The target is levanase from Streptomyces, possibly a single domain of the enzyme: MSWENAPGGKRYMIGWMNNWDYGQSIPTSPWRSAQSIPREMALRTINGRIRLTSKPVGSLESLRNKRPITASDVTVKNTSKPLIGPAAGNKALDIEATFSLKDADRFGLKARTGAGGEETVIGYDTTTQELYVDRTHSGAVDFNSTFPGVQTAPLKAKNGKVKLRILVDWSSVEVFGGNGEAVITDQIFPDPSSTGVEVFAEGGTATLDHMQAWQLKSIWR

The starting binder is a 117-residue nanobody: QVQLVESGGGLVQAGGSLRLSCAASGIPISRYAMAWYRQDPGKQRALVARILGVGTPTYDDSVKGRFTISRDNAKNTVHLQMNSLKPEDTAVYYCNASQLLYKGDYWGQGTQVTVSS

Modelled complex:
């Protein structure tokens, strides 16, 4: 192994997304990162402060297939459970998930899971109150020592719940927390066959109240 | 500089109560899991009670119903209310602040609790 873990990717994407919002209007500006998905920007009052928030544009929902995979009331304690097995065409997913807080340190979903144990972790850390994406085992990570890493964004639970929207694509994951106050975008290079999704909890129990996962049509064809 | 300073330990008769306090400086406790650990002579530190940044408390089974962990974010302090104390509760109690994603792991110097029979 000639490369070290790299936390830098998440900082670039978070910083670029927040900074680019003013200088590059959706839908007319090209993204300067690996992102290709347009965003809606809004000013909102969150925790007593005005915040700039970002959400996927509403027209993205027109790319969803008609038959989502669903899960409800899935409890996990110190484990992972599969929700979506590997199947052709699951590389591009639009996932909406709501979790109830219990006593776990961390919980969330793992995307692009594969037989070799690769995974991209989309989680919530209840100790720091942060959304995070951990790509340290997401596939090809050794090509640059600064590539593997964990990216974070502050996110407070609302009414004891955490809402996530996760856009999984061939070489990226984009995560929107809450009402768009937390956004993380990462490039990933998983094996093409790694198309699984799992739910997990660490250090205790969490409940996935509801999940819907739609396969997305290609926006470029 | 991060400091955690415990207070409130001491000698108490069995059945009595103590309230431990941990004053934190250099970090906002709302961004940490705060915990109380105890160390019996000759043993490793063991978790007694923990409170997450989101506010959820958890307890070792041996102290449930007798001990209550709480925090005051405005004063940046964490407390352990210890009721119905037993001689087996005699130990050095340590305050801990941790963040798993950011190598944050801070400890106080400990405060002695001694429960006489």
């Amino acid at each position: 192994m000639s490369w070290e873990n790299a936390p830098g990717g998440k900082r670039y994407m978070i910083g670029w997304m927040n900074n680019w919002d003013y200088g590059q209007s959706i839908p007319t500006s090209p993204w300067r990162s690996a992102q290709s998905i347009p965003r809606e920007m809004a000013l909102r009052t969150i925790n007593g402060r005005i915040r700039l928030t970002s959400k996927p544009v509403g027209s993205l929902e027109s790319l969803r297939n008609k038959r989502p995979i669903t899960a409800s009331d899935v409890t996990v304690k110190n484990t992972s459970k599969p929700l979506i097995g590997p199947a052709a065409g699951n590389k591009a997913l639009d996932i909406e998930a709501t979790f109830s807080l219990k006593d776990a340190d961390r919980f969330g979903l793992k995307a692009r899971t594969g037989a070799g144990g690769e995974e991209t972790v989309i989680g919530y850390d209840t100790t720091t109150q942060e959304l995070y994406v951990d790509r340290t085992h997401s596939g090809a990570v050794d090509f640059n020592s600064t590539f593997p890493g964990v990216q974070t964004a502050p996110l407070k639970a609302k009414n004891g719940k955490v809402k996530l929207r996760i856009l999984v694509d061939w070489s990226s994951v984009e995560v929107f927390g809450g009402n768009g106050e937390a956004v993380i975008t990462d490039q990933i290079f998983p094996d093409p066959s790694s198309t699984g999704v799992e739910v997990f909890a660490e250090g205790g129990t969490a409940t996935l109240d509801h999940m819907q996962a739609w396969q997305l049509k290609s926006i470029w064809r | 500089q991060v400091q955690l300073v415990e207070s409130g330990g001491g000698l108490v008769q069995a059945g009595g109560s103590l309230r431990l306090s941990c004053a934190a400086s250099g970090i906002p406790i709302s961004r940490y899991a705060m915990a109380w650990y105890r160390q019996d002579p000759g043993k490793q530190r063991a978790l007694v009670a923990r409170i997450l940044g989101v506010g959820t408390p958890t307890y070792d089974d041996s102290v449930k119903g007798r001990f209550t962990i709480s925090r005051d974010n405005a004063k940046n302090t964490v407390h352990l209310q210890m009721n119905s104390l037993k001689p087996e509760d005699t130990a050095v109690y340590y305050c801990n602040a941790s963040q798993l994603l950011y190598k944050g792991d801070y400890w106080g110097q400990g405060t002695q609790v001694t429960v006489s029979s």

The site combines two target loops, L101–A104 and T126–T128, with strand residues D105, R106, Y124, D125, Q129, E130, Y132, V150 and T152. The nanobody meets it with all three binding loops: CDR1 lies along target T127–E130, CDR2 covers L101–D105, T126 and Q129, and CDR3 reaches from R106 across to T152. Numbering is sequential along each chain and follows no antibody scheme.

All structures and binding effects here come from computation, not experiment. Each design mutates the incumbent, the best design so far, and is compared with it.

## Design 1: R50→L and L52→M

Both mutations are in the binder's CDR2, where R50 forms a salt bridge with target D105 and L52 rests against D103 and T126. The pair is predicted to be very harmful, and the starting design remains the incumbent. The variant has no reliable binding pose, so its contacts cannot be read. Leucine cannot pair with an aspartate's charge, which is a plausible cause, but the methionine may also contribute.

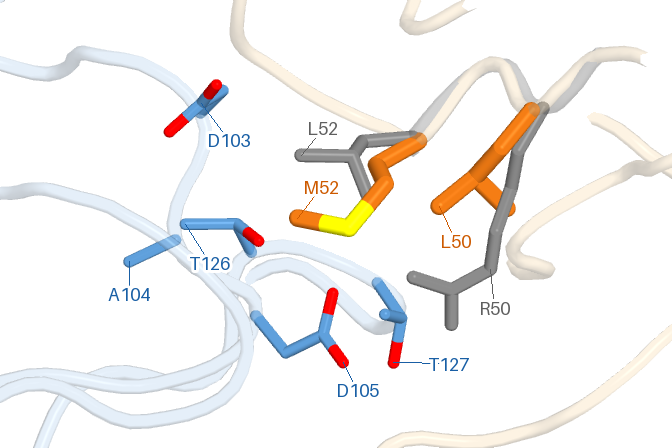
R50→L and L52→M laid onto the earlier pose near target D103, D105 and T126, with old side chains gray, new ones orange and target residues blue. In every panel, a dashed line is a polar contact in that particular model; the description keeps to bonds found in a majority of the models.

## Design 2: T56→I

Binder T56, in CDR2, hydrogen-bonds to the backbone of target K102 and touches D103. Isoleucine here is predicted to be very helpful, and this design becomes the incumbent. I56 gives up the hydrogen bond and lies against target L101 and K102, while binder V54 gains contact with Y124. A leucine and the hydrocarbon stem of a lysine offer a greasy surface, and covering it probably repays the loss of an exposed hydrogen bond.

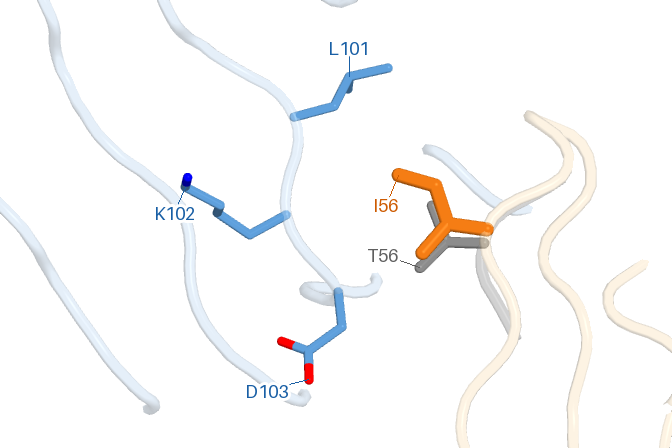
T56→I beside target L101, K102 and D103.

## Design 3: Q99→T

Binder Q99, in CDR3, sits against target T128. Shortening it to threonine is predicted to be strongly harmful, so Q99 stays. No dependable pose emerges. One modest contact hardly explains so large an effect; glutamine may also support the shape of CDR3 in a way that a short, branched side chain cannot.

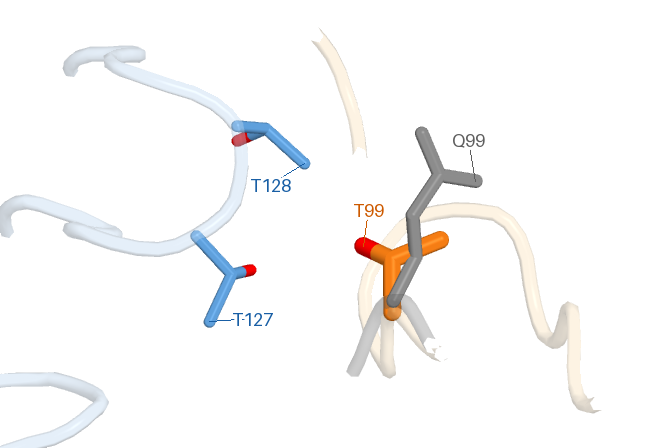
Q99→T near target T127 and T128.

## Design 4: R50→A

This time the binder's R50, the partner of target D105, changes alone. The mutation is predicted to be very harmful and is dropped. The model cannot place the variant with confidence. Both alanine here and leucine in design 1 remove a long, positive side chain, which suggests that the salt bridge helps anchor CDR2.

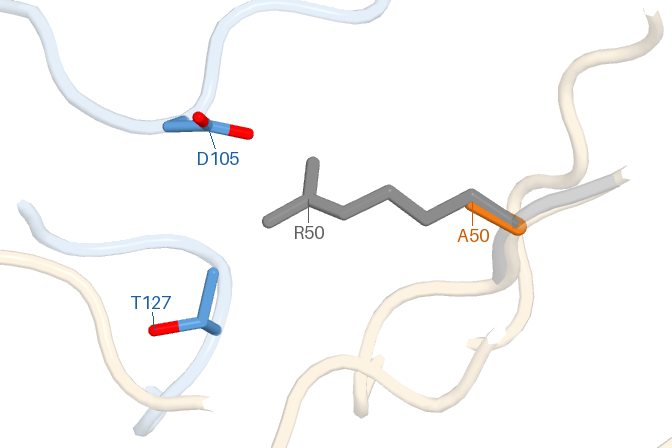
R50→A laid onto the earlier pose, with target D105 and T127.

## Design 5: Y32→F and Q99→T

Binder Y32, in CDR1, makes a backbone-to-backbone hydrogen bond with target T127, and Q99 touches T128. Together the mutations are predicted to be severely harmful, and neither is kept. The pose is again uncertain. Since Q99→T does comparable damage alone, this design says little about the phenylalanine.

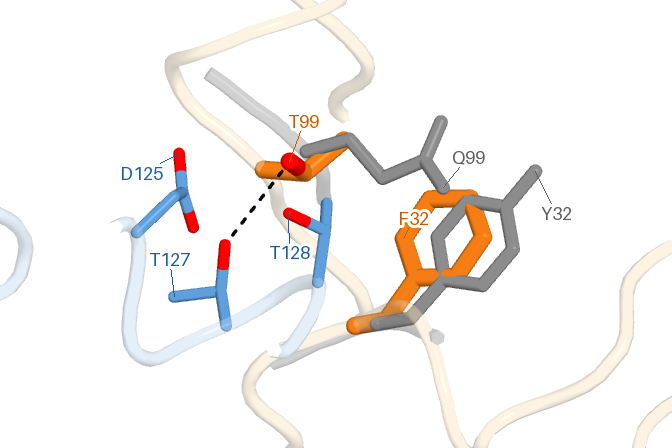
Y32→F and Q99→T near target D125, T127 and T128.

## Design 6: Y32→D and A33→S

These CDR1 neighbors both meet target T127, Y32 through its backbone and A33 through close contact. The change is predicted to be highly harmful, leaving the incumbent in place. There is no trustworthy pose to inspect. Aspartate retains the backbone atoms but removes a ring that may brace the loop, and serine adds polarity at a close contact. Either could be responsible.

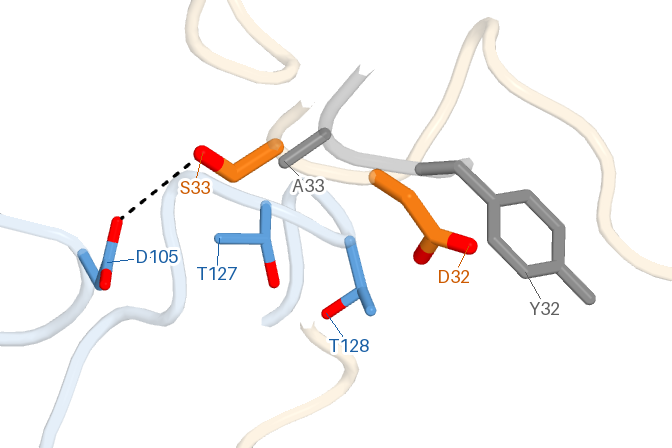
Y32→D and A33→S near target D105, T127 and T128.

## Design 7: A33→Y and Q99→L

Binder A33 and Q99 touch adjacent target threonines, T127 and T128. Making both more hydrophobic is predicted to be very harmful, and the pair is discarded. The binder finds no convincing placement. Tyrosine may be too large for alanine's space, and leucine lacks glutamine's polar amide, but the two effects cannot be separated.

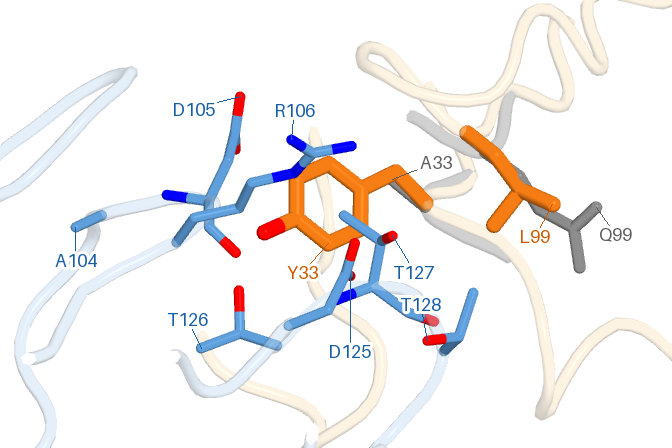
A33→Y and Q99→L laid onto the earlier pose, with target A104–R106 and D125–T128.

## Design 8: L52→W

In the incumbent, the binder's L52 leans on target D103. Tryptophan is predicted to be strongly harmful, so leucine is retained. With the pose unresolved, the reason is a guess: leucine may fit between the two target loops in a way that a broad, rigid ring system cannot.

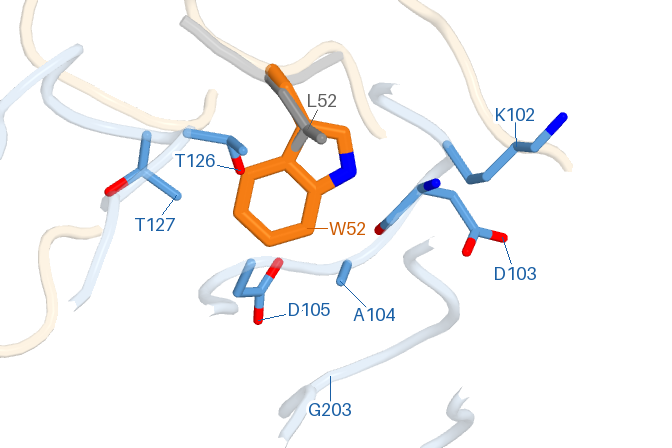
L52→W laid onto the earlier pose, with target K102–D105, T126 and T127.

## Design 9: G53→N

Binder G53, in CDR2, uses its backbone to hydrogen-bond with the backbone of target T126 and with Q129. Asparagine is predicted to be very harmful and is not carried forward. No reliable pose is found. Glycine allows close approach and unusual backbone angles, and adding a side chain could disturb either.

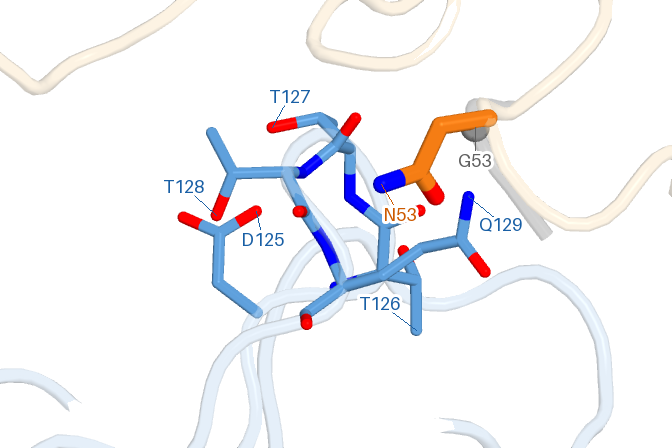
G53→N laid onto the earlier pose, with target D125–Q129.

## Design 10: P28→T and Y32→F

Both mutations are in CDR1, where P28 has no lasting target contact and Y32 bonds to the backbone of target T127. The pair is predicted to be helpful and joins T56→I in the new incumbent. F32 preserves the backbone bond, T28 still makes no steady contact, and binder R31 loses its hydrogen bond to the T128 backbone. These contacts do not explain the gain. The loop may settle more favorably, but neither mutation can be credited alone. The tyrosine hydroxyl does appear dispensable, which points further to Q99→T as the trouble in design 5.

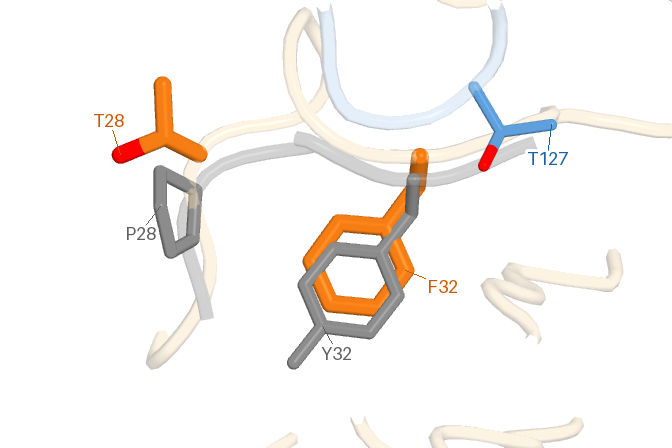
P28→T and Y32→F, with target T127.

## Design 11: Q99→T

The threonine mutation returns, now alongside T28 and F32, with binder Q99 still touching target T128. It is predicted to be very harmful here too, and is dropped. The pose is once more unreliable, so whatever glutamine supplies, the revised CDR1 does not seem to replace it.

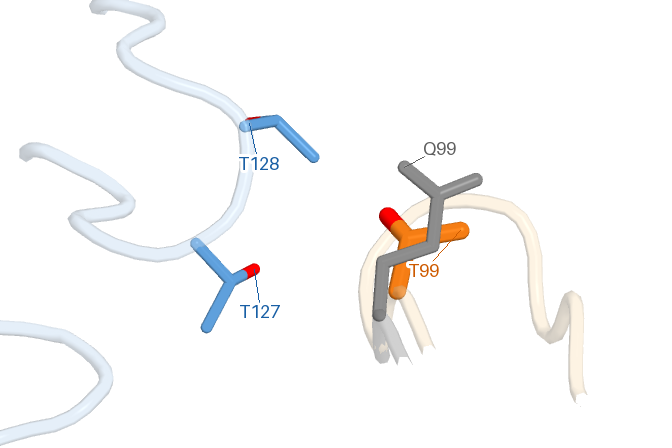
Q99→T beside target T127 and T128.

## Design 12: G104→E

Binder G104, in CDR3, makes no persistent contact with the target. Glutamate is predicted to be harmful, though less so than the preceding losses, and glycine stays. E104 finds no steady partner either, while binder L100 loses contact with target R106. The effect is probably indirect: replacing a flexible glycine may shift the loop that presents L100.

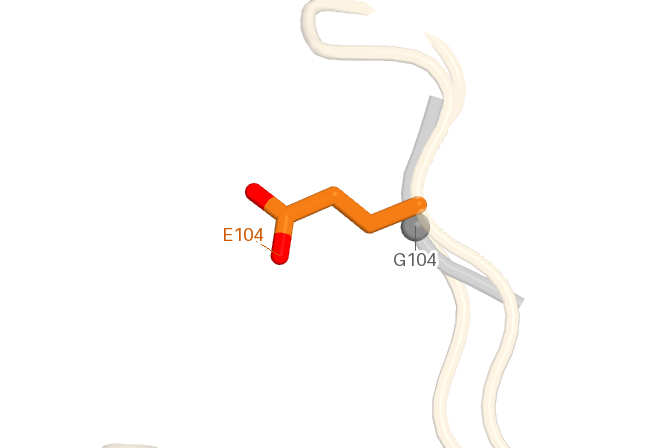
G104→E, with no target residue close enough to be drawn.

## Design 13: F32→T and I56→M

Binder F32 holds the backbone bond to target T127, and I56 covers target L101 and K102. This combination is predicted to be severely harmful, so the incumbent stands. The variant cannot be placed reliably. Like design 6, it removes the ring at position 32, hinting that the ring matters, although flexible methionine may also fit less snugly than isoleucine.

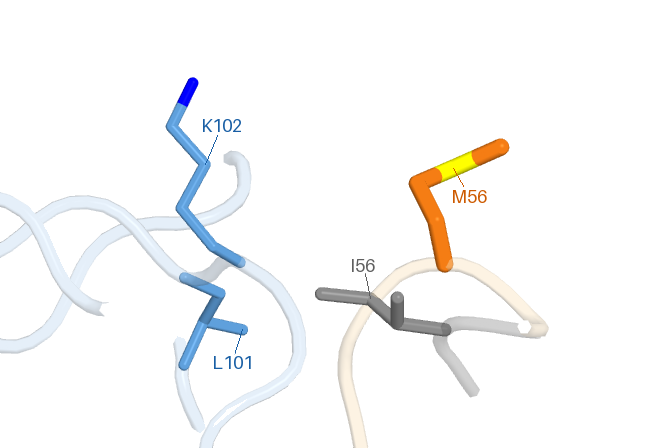
I56→M laid onto the earlier pose, with target L101 and K102.

## Design 14: R31→H and A33→H

In CDR1, R31 forms a salt bridge with target E130, and A33 touches T127. The two histidines are predicted to be very harmful and are not kept. H31 only grazes T127 and T128. H33 hydrogen-bonds to D105 and contacts T126 and T127, while binder L100 gains contact with D105. Position 33 can therefore hold a larger residue in the model, but the added contacts may not make up for the salt bridge, which a short, mostly neutral histidine fails to maintain.

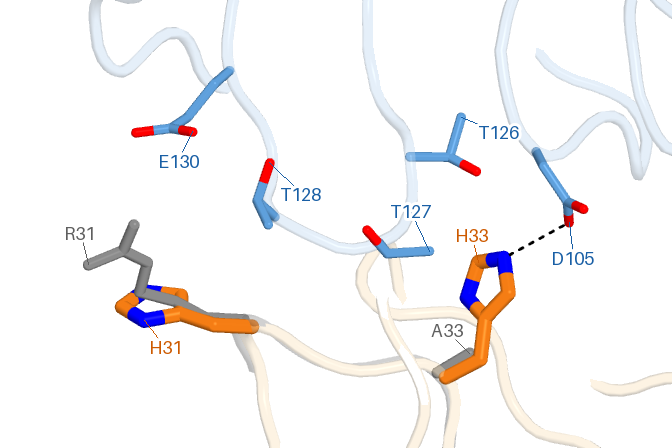
R31→H and A33→H with target D105, T126–T128 and E130.

## Design 15: S30→N and R31→T

The backbone of binder S30 hydrogen-bonds to target Q129, next to the bridge between R31 and E130. These mutations are predicted to be harmful, and the incumbent is unchanged. N30 keeps the backbone bond, but T31 merely brushes T127 and T128. Binder L52 and L101 pick up contacts with target T126 and D125, respectively. The missing salt bridge is again the likeliest cost, though R31→T is not tested alone.

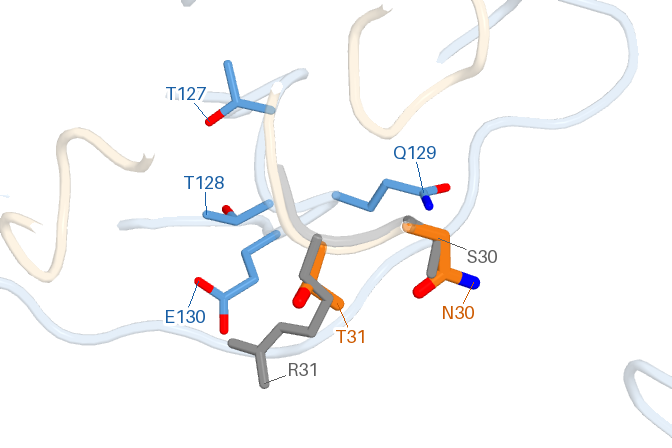
S30→N and R31→T with target T127–E130.

## Design 16: R31→K

Lysine preserves the positive charge that binder R31 presents to target E130. The mutation is predicted to be strongly harmful, so arginine remains. K31 makes no salt bridge and has only faint contact with T127 and T128. Charge alone seems insufficient: arginine's longer reach and forked tip probably suit this carboxylate. All three replacements lose the bridge, although the contacts do not explain why design 15 suffers less.

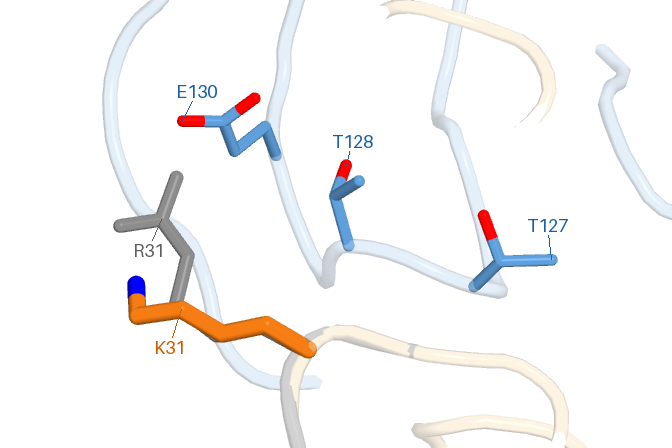
R31→K with target T127, T128 and E130.

## Design 17: G53→E

Glutamate replaces the CDR2 glycine whose backbone bonds to target T126 and Q129. It is predicted to be very harmful and is discarded. As with asparagine, no credible pose results. Since a neutral and a charged residue both fare badly, crowding or backbone strain is a likelier explanation than charge.

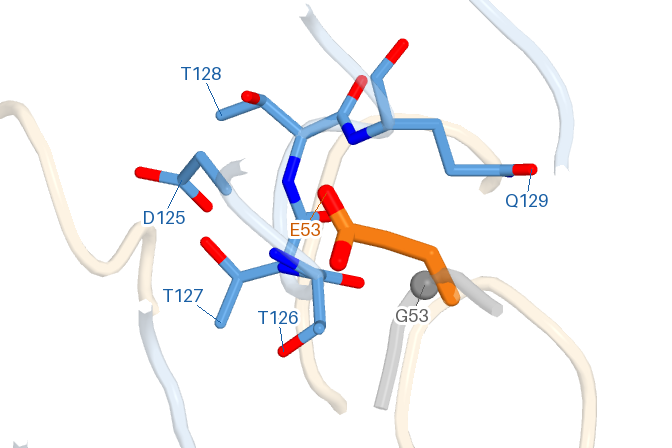
G53→E laid onto the earlier pose, with target D125–Q129.

## Design 18: S30→D and L100→F

Binder S30 bonds through its backbone to target Q129, and L100, in CDR3, rests against R106. The pair is predicted to be helpful and becomes the incumbent. D30 keeps the backbone bond. F100 retains R106, reaches D125 and Y132, and makes a backbone hydrogen bond to T127. The binder's L101 gains a backbone hydrogen bond to D125 and packs against D125 and E130. A flat ring suits arginine and tyrosine neighbors and may seat CDR3 more closely, but without single mutations the credit remains shared.

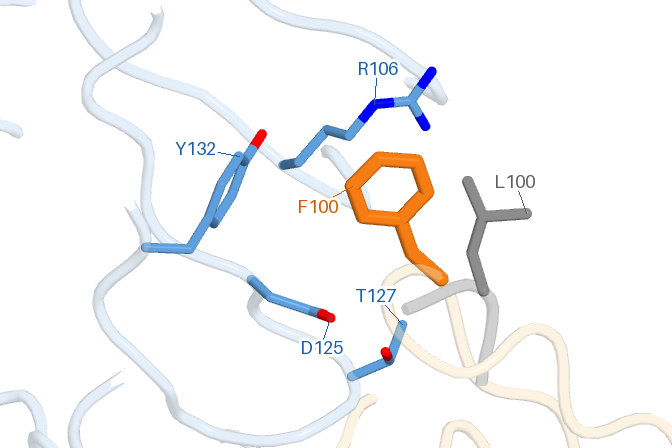
L100→F with target R106, D125, T127 and Y132.

## What the target wants

Design 18 is the best overall and is predicted to be much better than the start. It has a confidently modelled interface and carries P28→T, S30→D, Y32→F, T56→I and L100→F: QVQLVESGGGLVQAGGSLRLSCAASGITIDRFAMAWYRQDPGKQRALVARILGVGIPTYDDSVKGRFTISRDNAKNTVHLQMNSLKPEDTAVYYCNASQFLYKGDYWGQGTQVTVSS

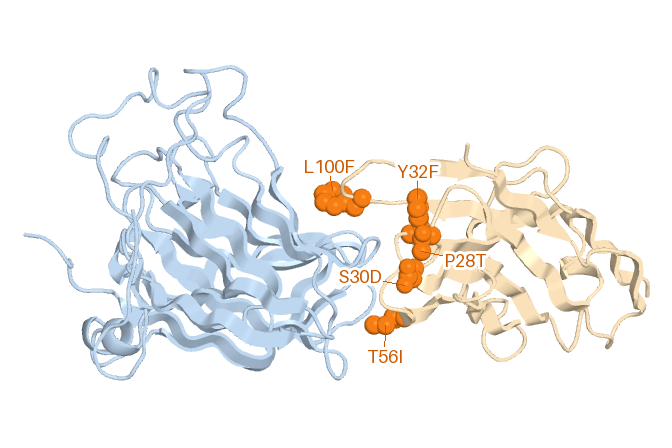
The final complex, with the target pale blue, the binder pale orange and side chains that differ from the start as orange spheres.

The predictions favor a binder that grips target T126–Q129 with backbone hydrogen bonds from positions 30, 32, 53 and 100, flanked by two arginines: R31 for E130 and R50 for D105. They favor glycine at 53, an aromatic ring at 32, and keeping A33, L52 and Q99, although the evidence at 32 and 33 comes only from paired mutations.

Nonpolar side chains supply much of the rest. The clearest gain is isoleucine at 56, against target L101 and K102. Phenylalanine at 100 appears to suit R106 and Y132, while T28 and D30 have no separately established benefit. Binder V54, T58, L101 and Y102 also carry contacts, including Y102's hydrogen bonds to E130 and T152, but are never varied.

The predictions argue against replacing either arginine, even with lysine at 31, and against tryptophan at 52, a side chain at 53 or threonine at 99. They also disfavor glutamate at binder position 104, where glycine may help shape CDR3 without itself holding the target.